The starting design is a 69-residue minibinder directed at Natterin-3 from Elateriformia.

Target sequence: MFPDDLIWENWNSDESLEVPPNAVCGGIDADRSRIYIGRVFHENHLLPAKIIPKKKNAFVAYGGQEHKKSSAQILIENDQNRFEWIEKQGPSIPPNAVKGGTTELGEPLYIGRVWFKGSKTIGKIHPSHGCLYIAFDGLEYGFKKYEIFVRKE

Starting design: VDEQYKKFLEPEEYVSPIQKKIYFELWKNRDNLSKKVLKKIAKKLKLKDSNLRQMVKTGAKRVKKVLSQ

The predicted pose of the binder on its target:
């Protein structure tokens, strides 16, 4: 029996290019900037986000577009061996998948990543749509093959 | 016309089934993408959440951009 013990801290692009200690890095952008796992409220959705401190923004995919956000919550983990990325294809969600958000209608969103145009980039897995969505260069892209962020037991 | 549609619709492997339906309806109505028509598309496809309804609005802007080129 275990509760969800995820730690989310506030992050703001105005305060620092640095991230809190033990922020969870999940990707790398084409210019070799680190991409951190985040989440942000947008239009009554809590959306998994990619945080790129070097670009002073968090980014979310919504409504067919990339959206820049100057603040977000960033995932913190003192023991990052508690997580892993596993390859995923198809609509099923592993029971140990990390919940990264919720749609306005209450559907859970999960955290995924994919290699795309020189970036290992983070996005939102939408179970009822059967895909990972990422924000990239102003647009929202969908993928059926991706990695999903899960908690080891 | 086919070439313009291809420019509007990114490669299909990067588009979810519901996105594909939305883009098809927008393209079919490309000569008149008024707010009233966009609402009719959202009703026809039974788009329940704001994310999907926003995809209709964003897609309409993309169609107009493609047609102006």
């Amino acid at each position: 029996m275990f509760p969800d013990d995820l730690i989310w801290e506030n992050w703001n692009s105005d305060e620092s290019l640095e991230v809190p200690p033990n922020a969870v890095c999940g990707g790398i952008d084409a210019d070799r900037s680190r991409i951190y796992i985040g989440r942000v409220f947008h239009e009554n959705h809590l959306l998994p986000a990619k945080i790129i401190p070097k670009k002073k923004n968090a980014f979310v995919a919504y409504g067919g577009q990339e959206h820049k956000k100057s603040s977000a919550q960033i995932l913190i983990e003192n023991d990052q061996n508690r997580f892993e990325w596993i390859e995923k294809q198809g609509p099923s969600i592993p029971p140990n998948a990390v919940k990264g958000g919720t749609t306005e209608l209450g559907e859970p969103l999960y955290i995924g990543r994919v290699w795309f145009k020189g970036s290992k980039t983070i996005g939102k897995i939408h179970p009822s749509h059967g895909c990972l969505y990422i924000a990239f260069d102003g647009l929202e892209y969908g993928f059926k093959k991706y990695e999903i962020f899960v908690r080891k037991e | 016309v086919d070439e313009q549609y291809k420019k509007f619709l990114e490669p299909e492997e990067y588009v979810s089934p519901i996105q594909k339906k939305i883009y098809f309806e927008l393209w079919k109505n490309r000569d008149n993408l008024s707010k009233k028509v966009l609402k009719k598309i959202a009703k026809k496809l039974k788009l329940k959440d704001s994310n999907l309804r926003q995809m209709v609005k964003t897609g309409a802007k993309r169609v107009k951009k493609v047609l102006s080129q």

The structures and outcomes described here are computed, not measured, and real binding may differ.

The binder meets the target in two regions. In the first, a loop lays Tyr14 against the target's Phe116 and Phe143, while Ser16 hydrogen bonds to the target's Tyr133. Ile18 and Gln19, on the binder's second helix, rest against the target's His129 and Tyr133, respectively. In the other region, the binder's fourth helix runs along the target's Tyr62, Gly63 and Gln65, with Ser50, Asn51 and Thr58 supplying hydrogen bonds. The loop leading into this helix passes the target's Glu104 and Leu105.

## Trial 1: E13K/Y14L

Introduced into this binder, E13K/Y14L is a predicted setback for binding. The binder's Glu13 only grazes the target, but Tyr14 sits against the target's Phe116 and Phe143 and forms a backbone hydrogen bond with Gly142. The variant cannot be placed reliably on the target. Losing the aromatic ring is a plausible cause, although the charge reversal may contribute. The starting design remains the current lead.

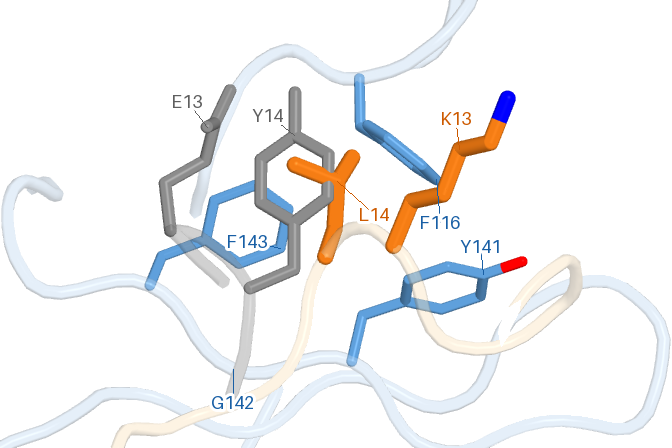
E13K/Y14L beside the target's Phe116, Tyr141, Gly142 and Phe143, with old side chains in gray, new ones in orange and target residues in blue. Dashes in these pictures mark polar contacts in a single prediction; the discussion ignores those that don't recur across predictions.

## Trial 2: Q19E

Q19E may render the binder far less potent at binding the target than the current lead. The binder's Gln19 lies against the target's Tyr133, and with glutamate the binding arrangement becomes uncertain. The two side chains have similar shapes, so charge is the likely problem, perhaps through repulsion from the target's nearby Glu140. The mutation is dropped.

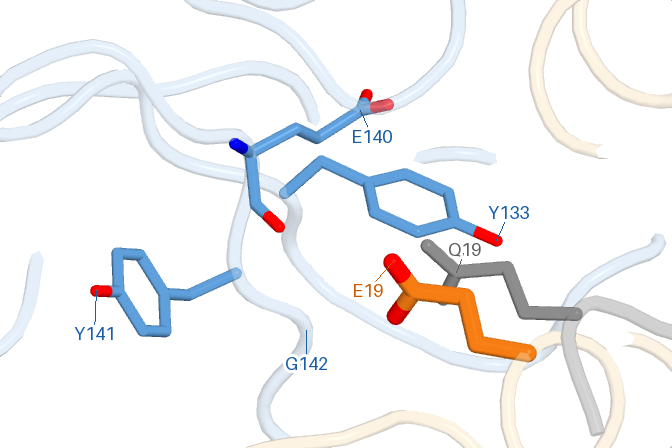
Q19E near the target's Tyr133 and Glu140.

## Trial 3: K48L

On this prediction, K48L would make binding essentially no different. The binder's Lys48, in the loop before the fourth helix, only brushes the target's Leu105, and leucine does the same. A hydrophobic side chain apparently gains little from so glancing a contact. Lys48 stays.

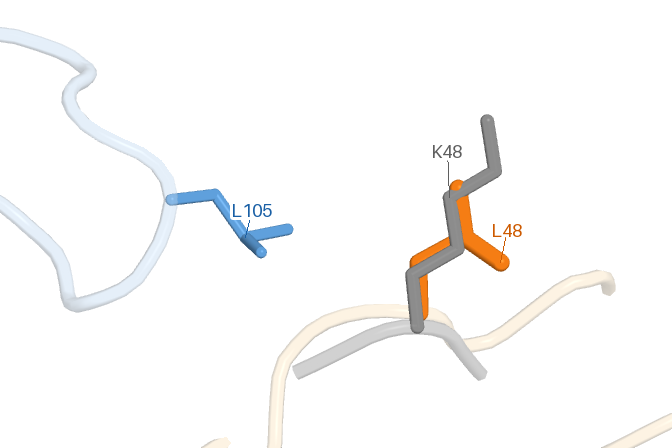
K48L next to the target's Leu105.

## Trial 4: D49N

With D49N in place, the binder is predicted to underperform the current lead. The binder's Asp49 touches the target's Leu105 and lies close to the like-charged Glu104. Removing that repulsion looks sensible, yet the variant has no dependable placement. The contacts do not explain this, though aspartate may help stabilize the start of the following helix. Asp49 is retained.

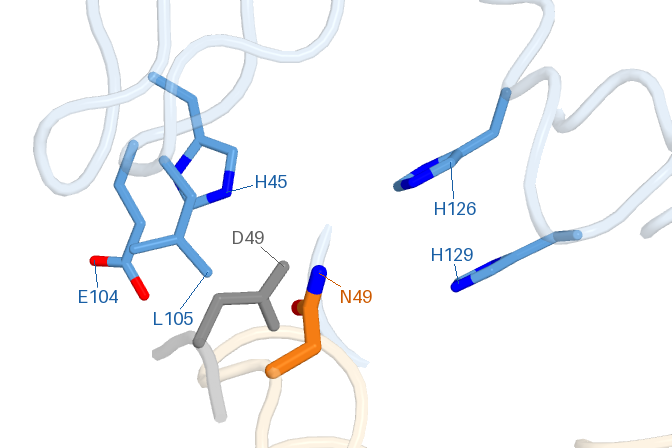
D49N among the target's His45, Glu104, Leu105 and His129.

## Trial 5: Y14I

The Y14I variant is set against the current lead, and its predicted binding is inferior. The binder loses the ring that meets the target's Phe116 and Phe143, and the complex is no longer well defined. Here the mutation stands alone. Since leucine also featured in a setback, this patch seems to need a broad aromatic surface as well as hydrophobicity. Tyr14 stays.

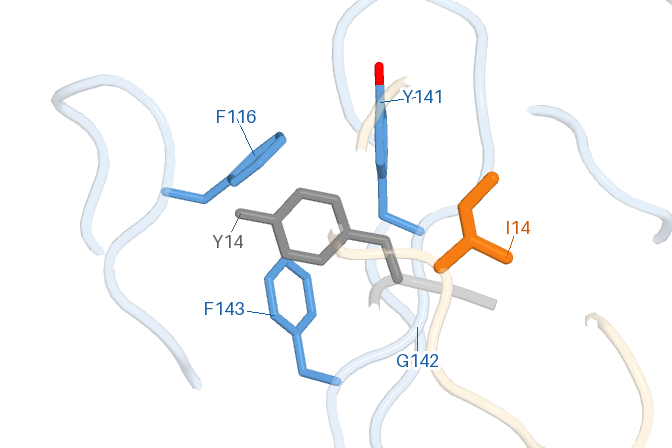
Y14I facing the target's Phe116 and Phe143.

## Trial 6: Q54E

The Q54E variant's modelled binding outperforms that of the current lead. On the binder's fourth helix, Glu54 rests against the target's Tyr62 and Gly63 just as glutamine does, so the contacts do not account for the gain. The negative charge might help stabilize this lysine- and arginine-rich helix. Q54E is carried forward into a new lead.

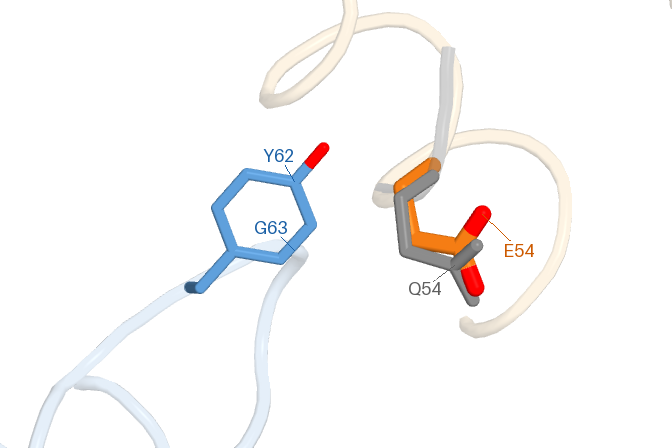
Q54E against the target's Tyr62 and Gly63.

## Trial 7: N51Y

Introduced into this binder, N51Y is expected to be a setback for binding. The binder's Asn51 nestles against the target's Tyr62 and hydrogen bonds to the backbone of Gly63. With tyrosine, the position of the binder becomes doubtful. A bulky ring probably fits poorly where a short polar group approaches the target's backbone so closely. The mutation is set aside.

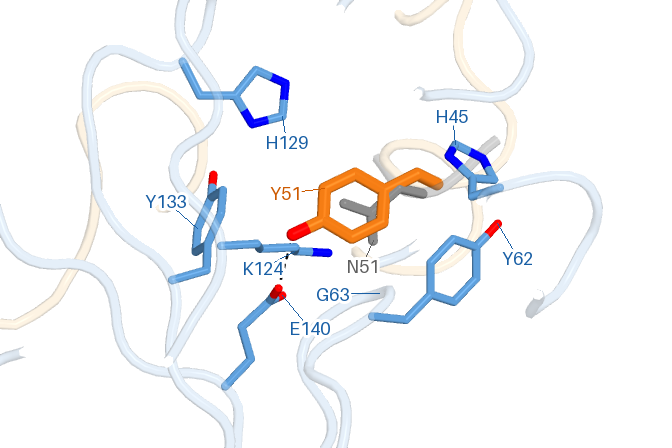
N51Y surrounded by the target's Tyr62, Gly63, Lys124 and Glu140.

## Trial 8: L52A

L52A may leave the binder about as potent at binding the target as the current lead. The binder's Leu52 leans on the target's His129, which alanine scarcely reaches. Meanwhile, the binder's Asp49 gains a hydrogen bond to His129 and eases away from the target's Glu104, which forms a salt bridge with the binder's Arg53. Either these shifts compensate or leucine contributes little. The lead is unchanged.

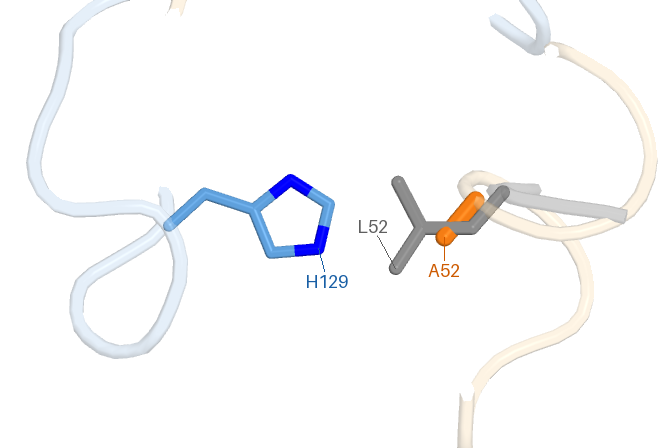
L52A beside the target's His129.

## Trial 9: T58I

On this prediction, T58I would make binding weaker. The binder's Thr58 touches the target's Gln65 and hydrogen bonds to the backbone of Gly63. Isoleucine keeps the Gln65 contact but has no hydroxyl, and the hydrogen bond disappears. That loss probably explains the result, since exposed backbone at an interface benefits from a polar partner. Thr58 is kept.

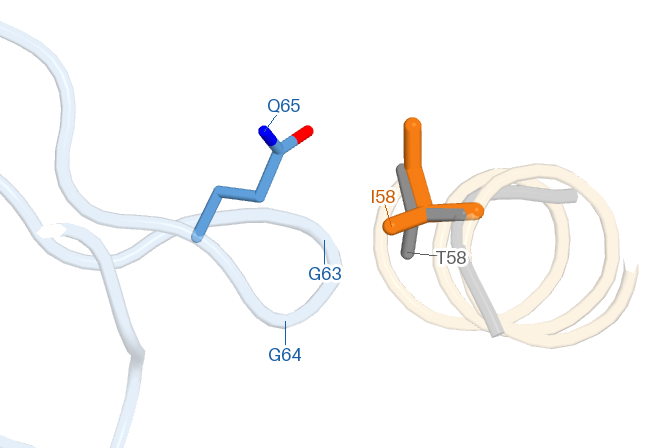
T58I alongside the target's Gly63, Gly64 and Gln65.

## Trial 10: K48I/N51D

With K48I/N51D in place, the binder is predicted to outperform the current lead. The binder's Ile48 makes only light contact with the target's Leu105. Asp51 preserves asparagine's contacts with the target's Tyr62 and Gly63 and adds a salt bridge to Lys124, although it also lies near the like-charged Glu140. The salt bridge is an attractive explanation, but neither mutation is tested alone. Both enter the lead.

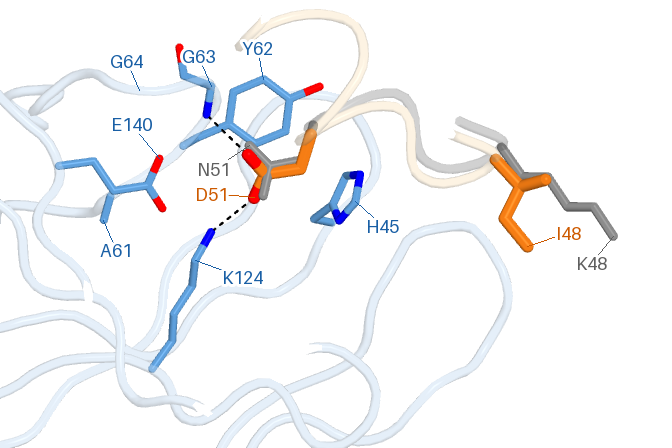
K48I/N51D, with the target's Tyr62, Gly63, Lys124 and Glu140.

## Trial 11: L52E

The L52E variant is set against the current lead, and its computed binding is superior. The binder's Glu52 keeps leucine's contact with the target's His129 and adds a hydrogen bond to it. The binder's Thr58 also settles against the target's Gly64. Given that alanine made little difference, the histidine appears to reward a polar partner more than hydrophobic bulk. L52E is carried forward.

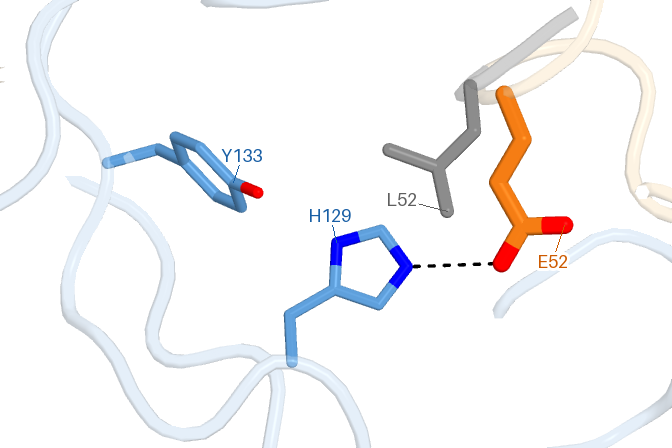
L52E near the target's His129 and Tyr133.

## Trial 12: V66Y

The V66Y variant's predicted binding surpasses that of the current lead. Position 66 lies toward the end of the binder's fourth helix, and neither valine nor tyrosine makes lasting contact with the target. However, the binder's Arg62, one turn earlier, gains a hydrogen bond to the backbone of the target's Gly64. The effect is presumably indirect, perhaps a small shift in the helix. V66Y joins the lead.

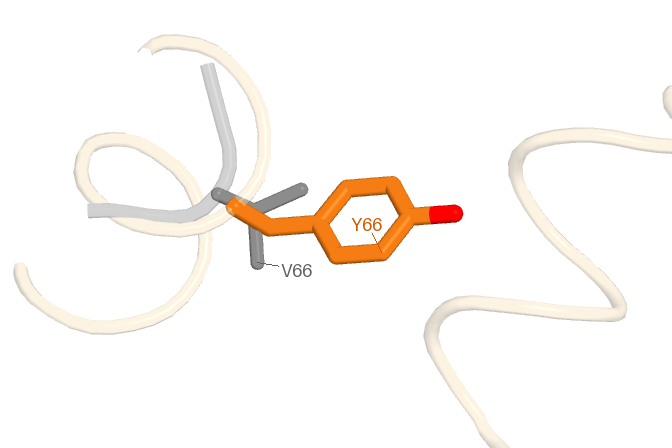
V66Y, with no target residue close enough to be drawn.

## Trial 13: D51R

Introduced into this binder, D51R is a large predicted setback for binding. The binder's Arg51 forms a salt bridge with the target's Glu140, but gives up the Gly63 hydrogen bond and puts a positive charge beside Lys124, aspartate's partner. The binder's Met55 also loses contact with the target's Tyr133, and Thr58 with Gly64. The long side chain seems to unseat the helix, costing more than its salt bridge returns. Asp51 stays.

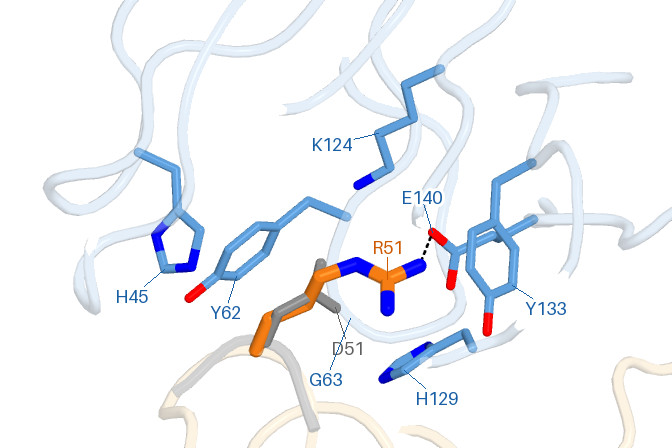
D51R among the target's Tyr62, Lys124, Tyr133 and Glu140.

## Trial 14: E54Y/M55Q

E54Y/M55Q may render the binder much less potent at binding the target than the current lead. The binder's Tyr54 meets the target's Tyr62 and Gly63 as glutamate does. Gln55 touches the target's Gly63 and Gly64 but lacks methionine's contact with Tyr133, and the binder's Thr58 slips off Gly64. The pair removes both a helpful glutamate and a hydrophobic contact, and their shares cannot be separated. Neither mutation is kept.

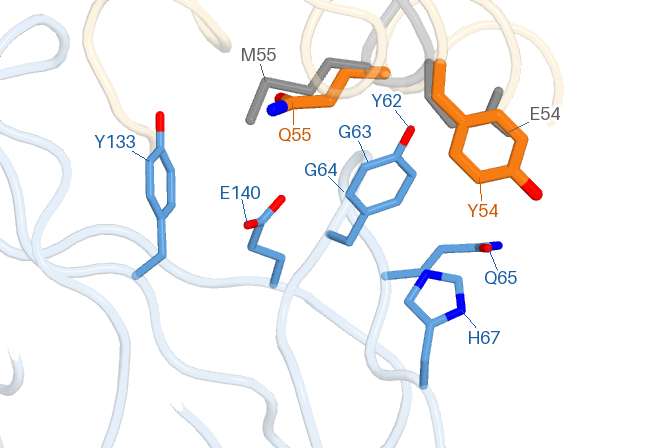
E54Y/M55Q near the target's Tyr62, Gly63, Gly64 and Tyr133.

## Trial 15: V15L/Q19I

On this prediction, V15L/Q19I would leave binding much the same. In the current lead, the binder's Val15 and Gln19 only skim the target, and neither replacement holds a contact. The binder's Ser50 gains a backbone hydrogen bond to the target's Tyr62, while Thr58 loses touch with Gly64. Glutamine thus seems dispensable here, which fits the idea that the earlier trouble with Q19E came from charge. The lead is unchanged.

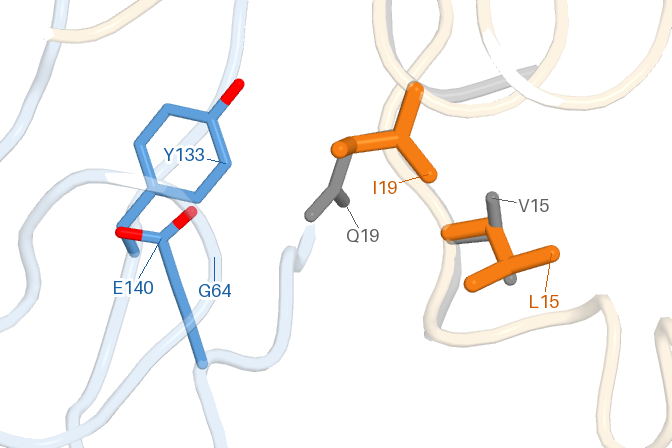
V15L/Q19I near the target's Gly64, Tyr133 and Glu140.

## Trial 16: R62F

With R62F in place, the binder is expected to roughly match the current lead. The binder's Arg62 hydrogen bonds to the backbone of the target's Gly64, whereas phenylalanine lies against the target's Leu139. The binder's Ser50 again gains a backbone hydrogen bond to the target's Tyr62. Polar and hydrophobic contacts appear to trade about evenly at this edge of the interface. Arg62 is retained.

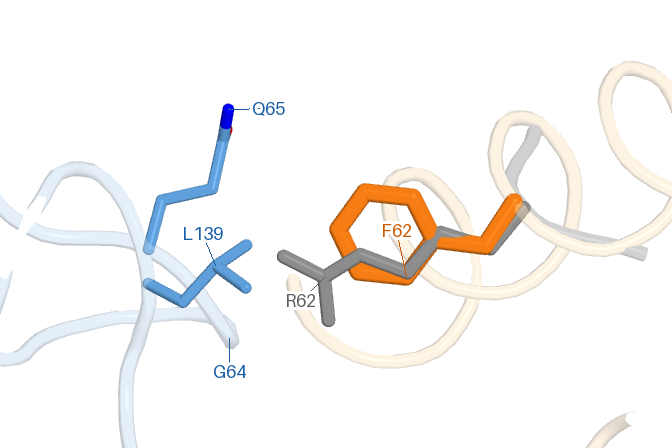
R62F beside the target's Gly64, Gln65 and Leu139.

## Trial 17: Y14A/D51Y

The Y14A/D51Y variant is set against the current lead, and its predicted binding is far inferior. The binder's Ala14 keeps the backbone hydrogen bond to the target's Gly142 and still touches Phe143, but loses Phe116 and Tyr141. Tyr51 spreads widely over the target and hydrogen bonds to Lys124 and Glu140, yet forfeits the salt bridge and the Gly63 hydrogen bond. Either mutation could be responsible, and the broader contact does not rescue the pair. Both are dropped.

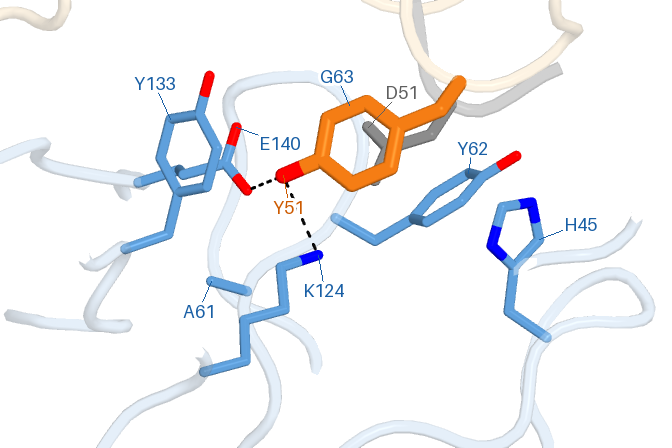
D51Y among the target's Tyr62, Gly63, Lys124 and Glu140.

## Trial 18: I18M/D51K

The I18M/D51K variant's modelled binding falls far short of the current lead's. The binder's Met18 preserves isoleucine's contact with the target's His129. Lys51 hydrogen bonds to the target's His126, but loses the Gly63 bond and replaces attraction to Lys124 with repulsion. The binder's Thr58 again leaves the target's Gly64. The resemblance to D51R points toward lysine, although methionine may share the cost. The pair is discarded.

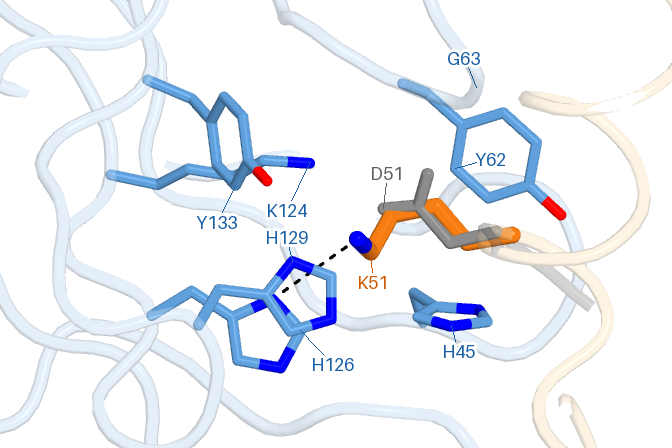
D51K near the target's His45, Tyr62, Lys124 and His126.

## Trial 19: I18K

Introduced into this binder, I18K is predicted to set binding back. The binder's Ile18 rests on the target's His129, with which lysine makes only faint contact. The preceding loop also shifts: the binder's Tyr14 trades the target's Phe116 and Tyr141 for Cys131, and Ser16 no longer lies snugly against Tyr133. Isoleucine probably helps hold this region in place. Ile18 stays.

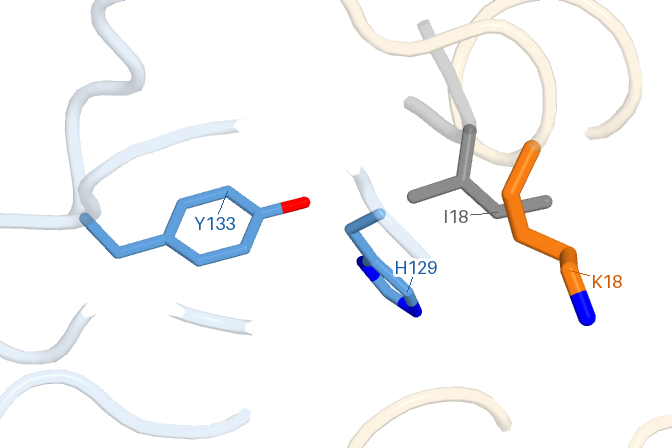
I18K next to the target's His129 and Tyr133.

## The final design

The best design overall carries K48I/N51D/L52E/Q54E/V66Y. It is predicted to bind far better than the starting design, and its interface is modelled with confidence.

Final design: VDEQYKKFLEPEEYVSPIQKKIYFELWKNRDNLSKKVLKKIAKKLKLIDSDEREMVKTGAKRVKKYLSQ

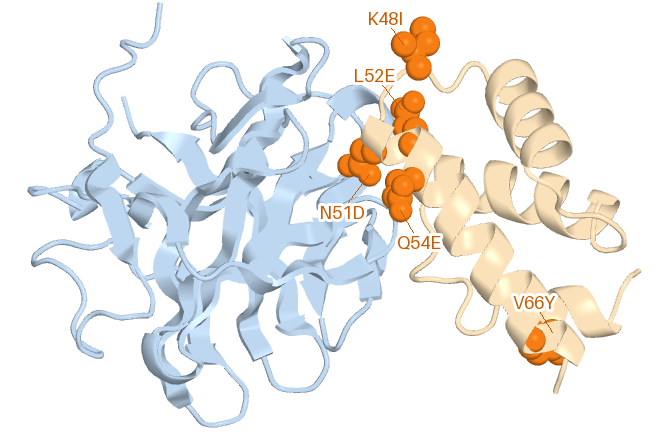
The whole final complex, with the target in pale blue, the binder in pale orange and the side chains that differ from the start as orange spheres.

## What this target wants from a binder

The predictions favor an aromatic residue at binder position 14, lying across the target's Phe116, Tyr141 and Phe143. Beside it, the binder's Ser16 hydrogen bonds to the target's Tyr133, and a hydrophobic side chain at position 18 suits the contact with His129.

Along the binder's fourth helix, they favor well-placed polar and acidic side chains. Asp49 and Ser50 hydrogen bond to the target's surface around His45, Tyr62 and Glu104. A short residue at 51 reaches the target's Gly63 backbone, with aspartate also pairing with Lys124. Glu52 bonds to the target's His129, Glu54 lies against Tyr62, Met55 meets Tyr133, and Thr58 offers Gly63 a hydroxyl. Tyr66 appears to help indirectly, while binder positions 15, 48 and 62 tolerate the substitutions tried.

The predictions argue against aliphatic residues at binder position 14, lysine at 18, glutamate at 19, asparagine at 49 and loss of the hydroxyl at 58. Above all, they disfavor bulky or positively charged side chains at 51, where new contacts do not appear to make up for losing the close fit to the target's backbone.